The target is limonene-1,2-epoxide hydrolase from Hyphomicrobiales, and the starting design is a 65-residue minibinder. Every structure and outcome here is computed, with no experiment behind it.

Target: MPSKKYSAYEGAEPYFELVRRALGDLVDGEHFFDIAADDIAYEVRYDLGWPRVVRGRADLMGQFGGYVGSIRIRSADKLIVNRADNGRVVVIEYEVHGTILATGAKYENRFCSIIELENRKITHWRDYMDSHAAWNALTASIA

Starting design: MRRRYSPEERARRQRFKAFLLDQLEGRIERLEELLDEDDGYSPEEIDRQIASALDQMEIVDRTYP

Modelled complex:
């Protein structure tokens, strides 16, 4: 029977589903956290104060635990997938449509992520986004 | 500190600072829950990750004074 192992992260499920769809038959695992390597390096390439590098699956789960407490992802779409190096490198572009929980405001962003795979797991992830969109949405004044 | 911000820009920076700190508090809370759940993560590794989150809170403080 399927496990509810990652139910605490349901607020990011559309993102996790988009990543699974993008990687398809290149990875093994039912959930994003299952396809992440134990020693994954998840790099944040936007310099706004998030951790620059998250190392390891447990730390990545902690980071997403914090994220879903702040932002709910309603949907993720506009996926464009480019595979390189015989599927060892995958570059994805996508959009995220979310809600900022503290204010109820919409959060809209565009991402480009560079993903490296080894042994059918994600070993490296470099994440880029529209930092201006994030700044504007997350700093807006709400009465 | 040498950089000066307008009152409006200071307010925006403080809202973003609060948002980041709230995420880090949630990260710590989740890590503490993992300790209670006995789900295969060592207490020593979780303690290191909590320390890392606290270090990141200091970085946020320096980024948005």
């Amino acid at each position: 029977m399927p496990s509810k192992k990652y139910s605490a992260y349901e607020g990011a499920e559309p993102y996790f589903e988009l990543v699974r769809r993008a990687l398809g038959d290149l990875v093994d695992g039912e959930h994003f956290f299952d396809i992440a390597a134990d020693d994954i390096a998840y790099e944040v390439r936007y310099d706004l104060g998030w951790p620059r590098v998250v190392r390891g699956r447990a730390d990545l789960m902690g980071q997403f635990g914090g994220y879903v407490g702040s932002i709910r992802i309603r949907s993720a779409d506009k996926l464009i997938v480019n595979r390189a190096d015989n599927g060892r490198v995958v570059v994805i572009e996508y959009e995220v449509h979310g809600t900022i929980l503290a204010t109820g405001a919409k959060y809209e962003n565009r991402f480009c992520s560079i993903i490296e795979l080894e042994n059918r797991k994600i070993t490296h992830w470099r994440d880029y986004m529209d930092s201006h969109a994030a700044w504007n949405a997350l700093t807006a004044s709400i009465a | 500190m040498r950089r000066r911000y307008s009152p409006e820009e200071r307010a925006r920076r403080q809202r973003f600072k609060a948002f980041l700190l709230d995420q880090l508090e949630g990260r710590i809370e989740r890590l503490e829950e993992l300790l209670d759940e006995d789900d295969g993560y060592s207490p020593e590794e979780i303690d290191r990750q909590i320390a890392s989150a606290l270090d990141q809170m200091e970085i946020v403080d320096r980024t948005y004074p």

The binder lays its first helix across the target. Its F16, F19 and L20 meet a hydrophobic patch that includes target L48, W50, I71, W135 and L138, while its R12 and R15 hydrogen-bond to target T139. Farther along, binder R27 forms a salt bridge with target D59, and binder R30 hydrogen-bonds to target Y9. The second helix and the loops add contacts. Each round alters the working design, the best so far, and is compared with it.

The first round pairs F16K with Y64R, and the variant shows far poorer predicted binding. It has no reliable docked position. Binder F16 had nestled among target L48, W50, W135 and L138, and binder Y64 had leaned on W135. Charges probably suit this greasy surface badly, though the two effects cannot be separated.

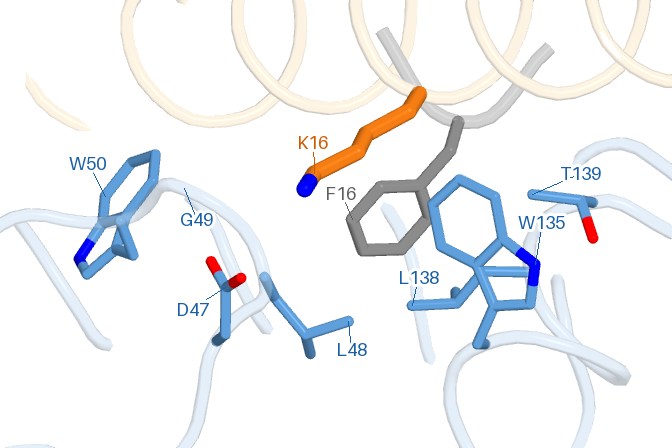
F16K near target L48, W50, W135 and L138, with the old side chain gray, the new one orange and target residues blue. Only one of the repeated predictions is pictured each time, with dashes for its possible hydrogen bonds; the discussion ignores those that don't recur across predictions.

Next come F16I and R27F, and predicted affinity falls steeply. Again the placement is uncertain. Isoleucine keeps position 16 hydrophobic but lacks the flat ring, and phenylalanine at 27 cannot form the salt bridge to target D59. Either could be responsible.

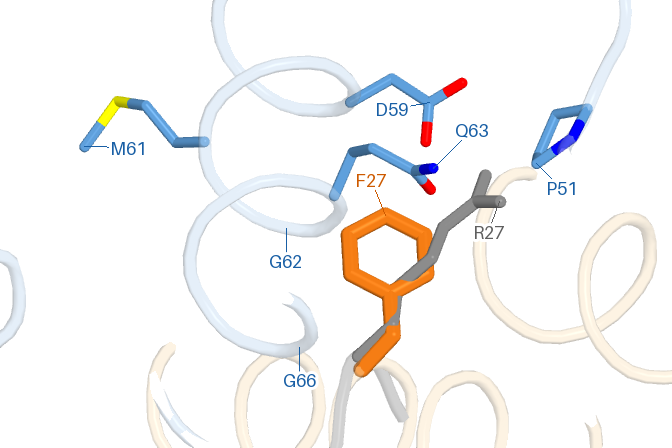
R27F, with the variant laid onto the earlier design's pose, near target D59, G62 and Q63.

The binder bearing F16Y and F19H is predicted to underperform the working design. Both rings become more polar, including the one at 19 that lay against target W50, S70, I71 and L138. With no dependable model of the complex, the new contacts are unknown.

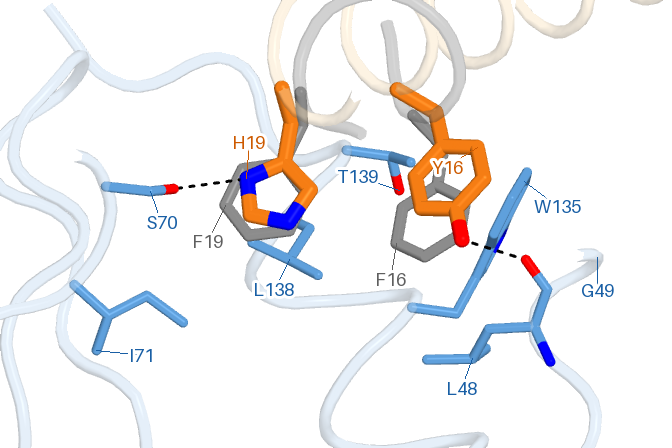
F16Y and F19H near target L48, S70, I71, W135 and L138.

For Q49A with Y64L, the computed verdict is much improved binding. On the second helix, A49 still touches target D59 but gives up glutamine's hydrogen bond to its backbone. Binder L64 loses the tyrosine's hold on target L48 and W135. Meanwhile, binder Y41 and E45 gain contact with target M61 and A58, respectively, so a smaller residue at 49 may let this region settle better. Both substitutions enter the working design.

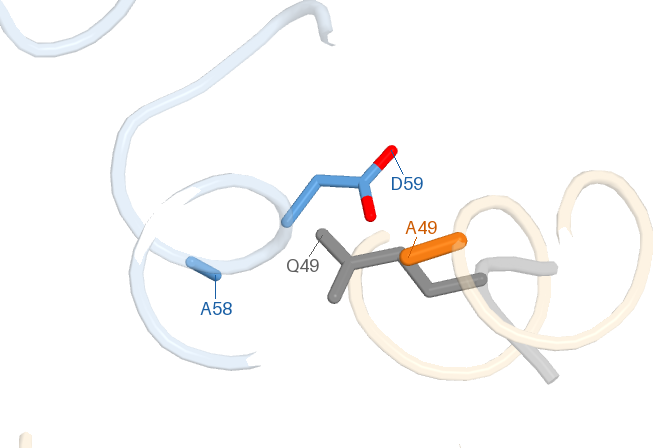
Q49A beside target A58 and D59.

Consider F19L, which lowers predicted affinity. In the working design, the binder's phenylalanine spans target S70, I71 and L138, whereas leucine reaches only L138. Binder Q23 gains a hydrogen bond to S70, but that apparently cannot replace the ring's coverage.

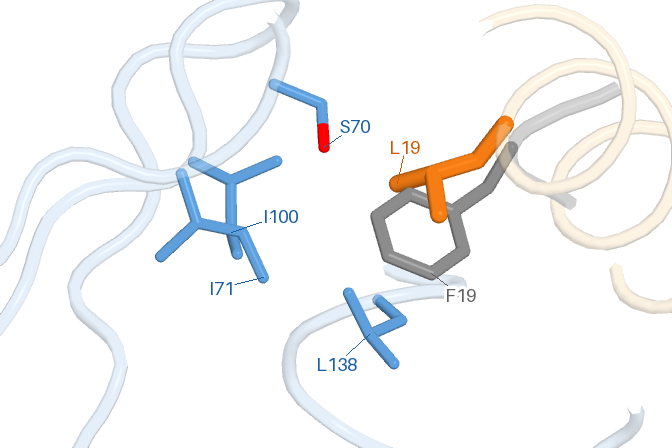
F19L near target S70, I71 and L138.

The L34R variant shows far poorer predicted binding. On the first helix, leucine rested against target A58 and M61, and arginine keeps only M61. Binder R30 also loses its hydrogen bond to target Y9, and binder Y41 leaves A58. A long, charged side chain seems to unsettle this nonpolar corner, despite new hydrogen bonds from binder Q23.

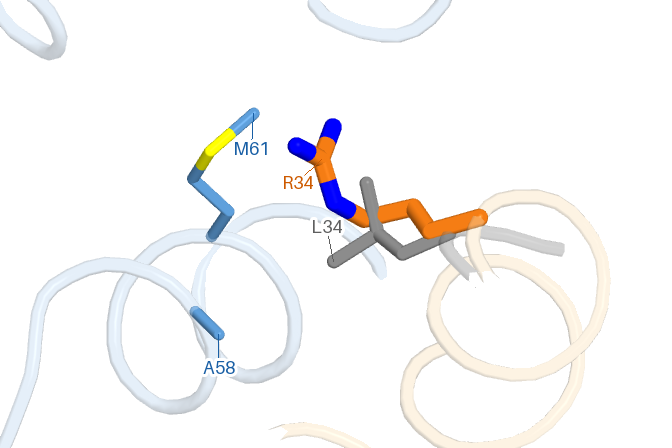
L34R beside target A58 and M61.

With R15A and A49M together, predicted affinity drops sharply. Alanine at 15 loses the hydrogen bond to the target's T139 backbone and only grazes the surface. Methionine at 49 adds contact with target A58, but the binder's R30 bond to Y9 and its Y41 contact with M61 disappear. Lost anchoring, added bulk or both could explain the drop.

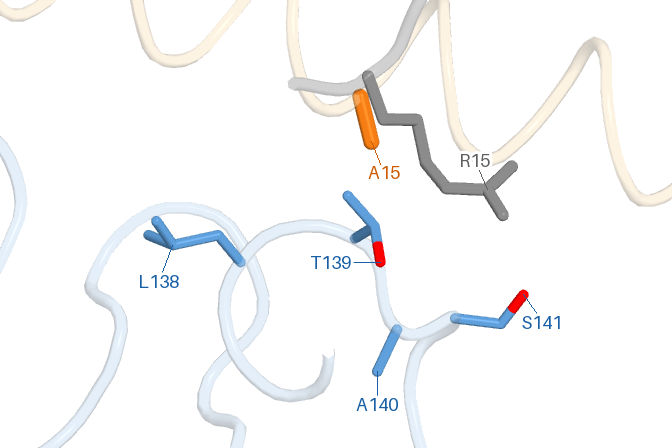
R15A near target L138, T139, A140 and S141.

The binder bearing R27Y is expected to fall far short of the working design. It cannot be placed on the target with confidence. Arginine had stretched across target G62 and Q63 while pairing with D59, a job that a stiff, uncharged ring is probably ill equipped to do.

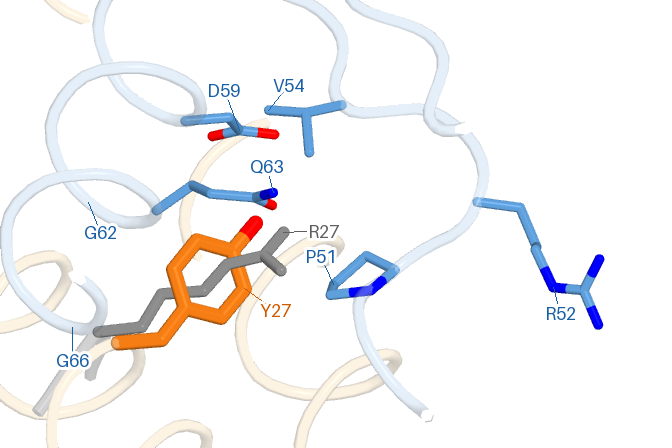
R27Y near target D59, G62 and Q63.

For L24V with R27E, the computed verdict is essentially unchanged binding. Binder position 24 has no lasting target contact with either side chain. Glutamate at 27 still lies along target G62 and Q63, and forms its salt bridge with target R52 instead of D59. The target offers both charges here, which may explain why the reversal is tolerated. The working design stays as it is.

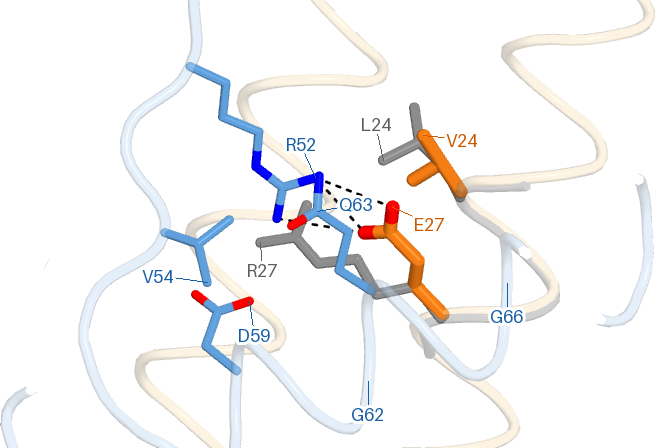
R27E and L24V, with target R52, D59, G62 and Q63.

Take R27K, which raises predicted affinity. Lysine preserves the salt bridge to target D59 and the contacts with G62 and Q63, and adds a hydrogen bond to Q63. That bond is a plausible source of the gain, and K27 joins the working design.

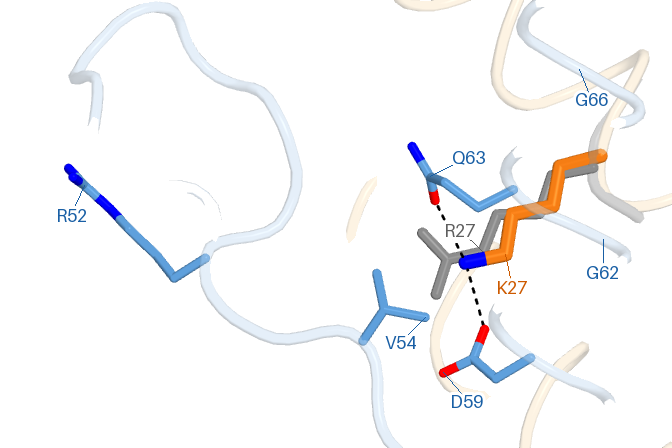
R27K beside target D59, G62 and Q63.

The F16Y variant, now on its own, shows about the same predicted binding. Tyrosine keeps the ring's contacts with target L48, W135, L138 and T139, and adds a hydrogen bond to the L48 backbone without evident benefit. F16 stays. This points to F19H as the likelier problem in the third round, although the surrounding design has since changed.

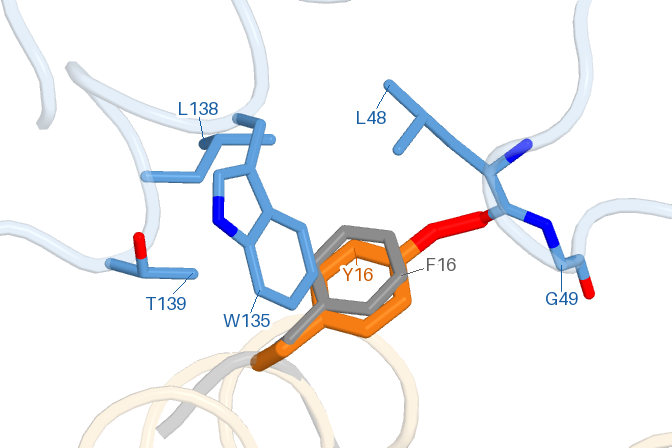
F16Y among target L48, W135, L138 and T139.

Predicted affinity for R30K with Y41F stays about level. Lysine at 30 loses the hydrogen bond to target Y9 but still lies against Y9, G62 and G65. Phenylalanine in the binder's loop covers target R57, A58 and M61 just as tyrosine did. Surface coverage may matter more than the polar tips at these positions. Neither substitution is kept.

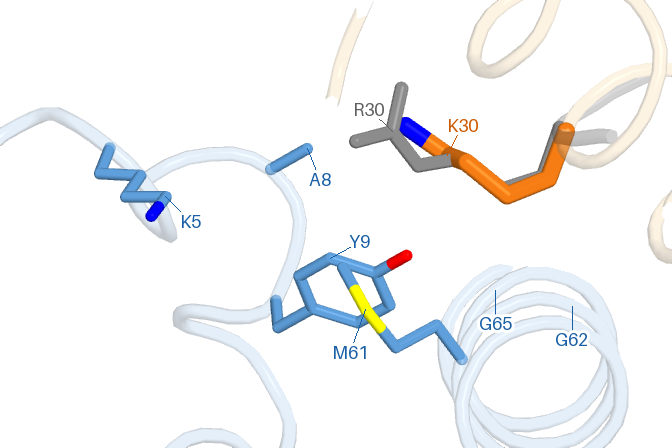
R30K near target Y9, G62 and G65.

The binder bearing R12Y is predicted to do worse than the working design. Early in the first helix, arginine hydrogen-bonded to target T139. Tyrosine touches T139 and W135 but makes no such bond, suggesting that the polar link is worth more here than extra aromatic contact.

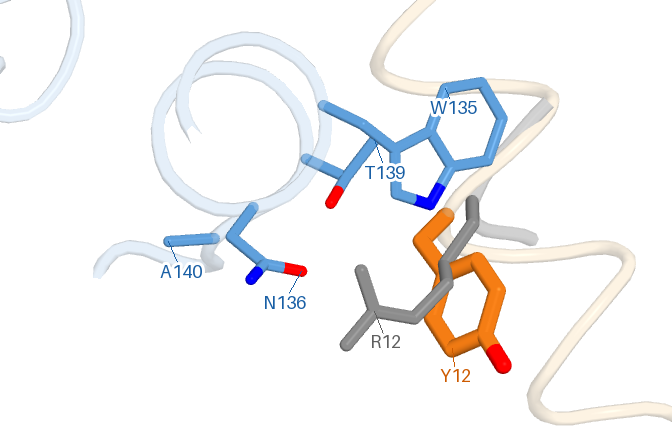
R12Y near target W135 and T139.

For Q56N, the computed verdict is little change. The shorter amide on the second helix loses the hydrogen bond to the target's G49 backbone and rests against P51 instead. That bond appears dispensable, but with nothing gained, Q56 remains.

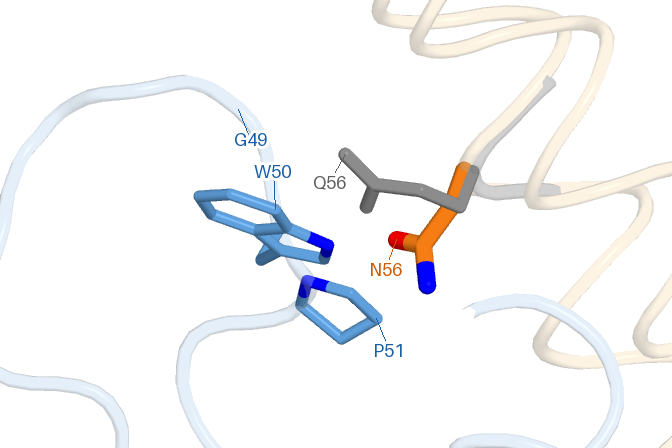
Q56N beside target G49, W50 and P51.

Consider I46F, which greatly lowers predicted affinity. This second-helix isoleucine only brushed target A58, and phenylalanine makes no persistent contact, so local contacts explain little. Elsewhere, binder F19 loses target I71, binder R30 loses Y9, and binder I59 moves against target G49, W50 and P51. The larger ring may shift how the binder's helices sit.

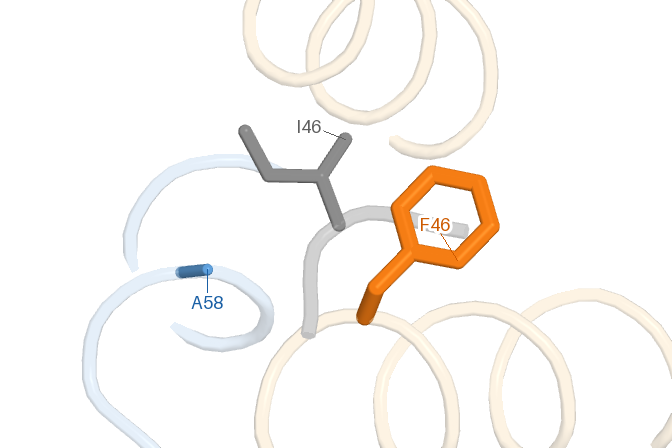
I46F near target A58.

The L64Y variant shows better predicted binding. Leucine had no stable contact from the binder's tail, while the restored tyrosine hydrogen-bonds to the target's L48 backbone and leans on W135. Binder F16 and Q56 also pick up contact with target W50. Y64 is carried forward, and its benefit suggests that the fourth round's gain came from Q49A.

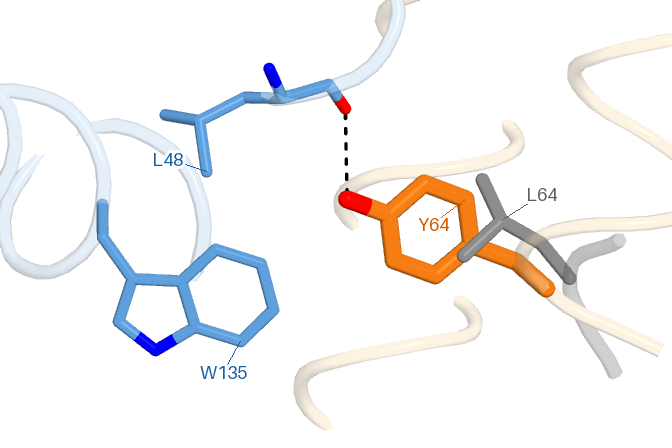
L64Y beside target L48 and W135.

Predicted affinity for R15Q stays about the same. Arginine hydrogen-bonded to the backbone of target T139, and glutamine bonds to the backbones of L138 and A140 instead. A neutral polar side chain seems sufficient here, but it brings no advantage, so R15 stays.

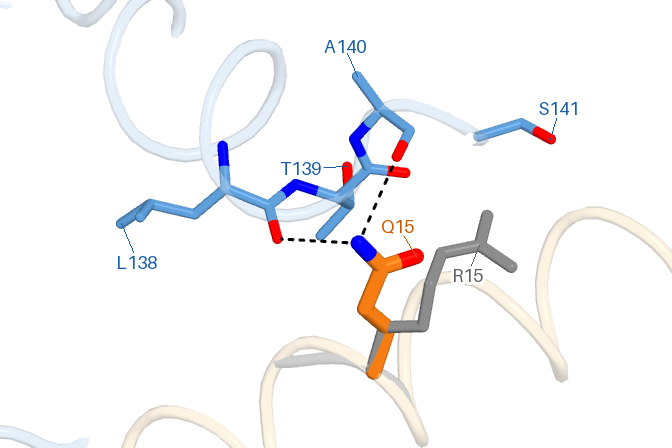
R15Q near target L138, T139 and A140.

The best design overall is the one produced by L64Y. It differs from the start only by R27K and Q49A, has a confidently modelled interface, and is predicted to bind far better.

Final design: MRRRYSPEERARRQRFKAFLLDQLEGKIERLEELLDEDDGYSPEEIDRAIASALDQMEIVDRTYP

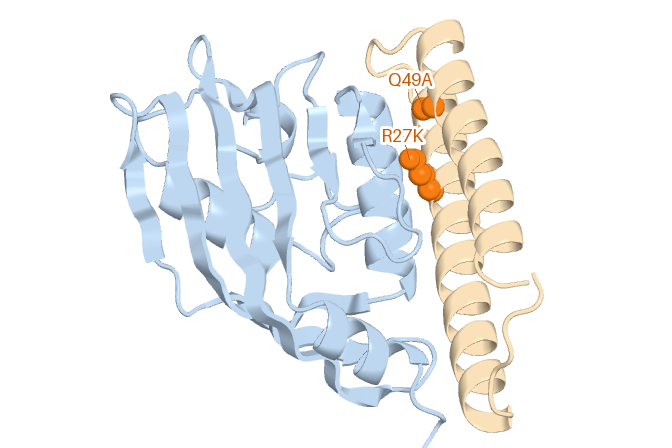
The final complex, with the target pale blue, the binder pale orange and side chains that differ from the start as orange spheres.

For this target, the predictions favor aromatic rings over the hydrophobic patch around its L48, W50, I71, W135 and L138. That means phenylalanine or tyrosine at binder position 16, phenylalanine at 19, and tyrosine at 64, where it can also reach the L48 backbone. Near target T139, they favor hydrogen-bond donors: arginine at binder position 12, and arginine or glutamine at 15.

Beside target D59 and Q63, binder position 27 does best with a flexible, charged side chain, preferably lysine. Around target A58, D59 and M61, the favored binder has leucine at 34, a ring at 41 and, by inference, a small residue at 49. Binder positions 24, 30 and 56 appear to tolerate conservative changes.

The predictions argue against a ring at binder position 12, 27 or 46, arginine at 34, and leucine at 19. Lysine or isoleucine at 16, histidine at 19, alanine at 15 and methionine at 49 also warrant caution, though each was tried only alongside another substitution.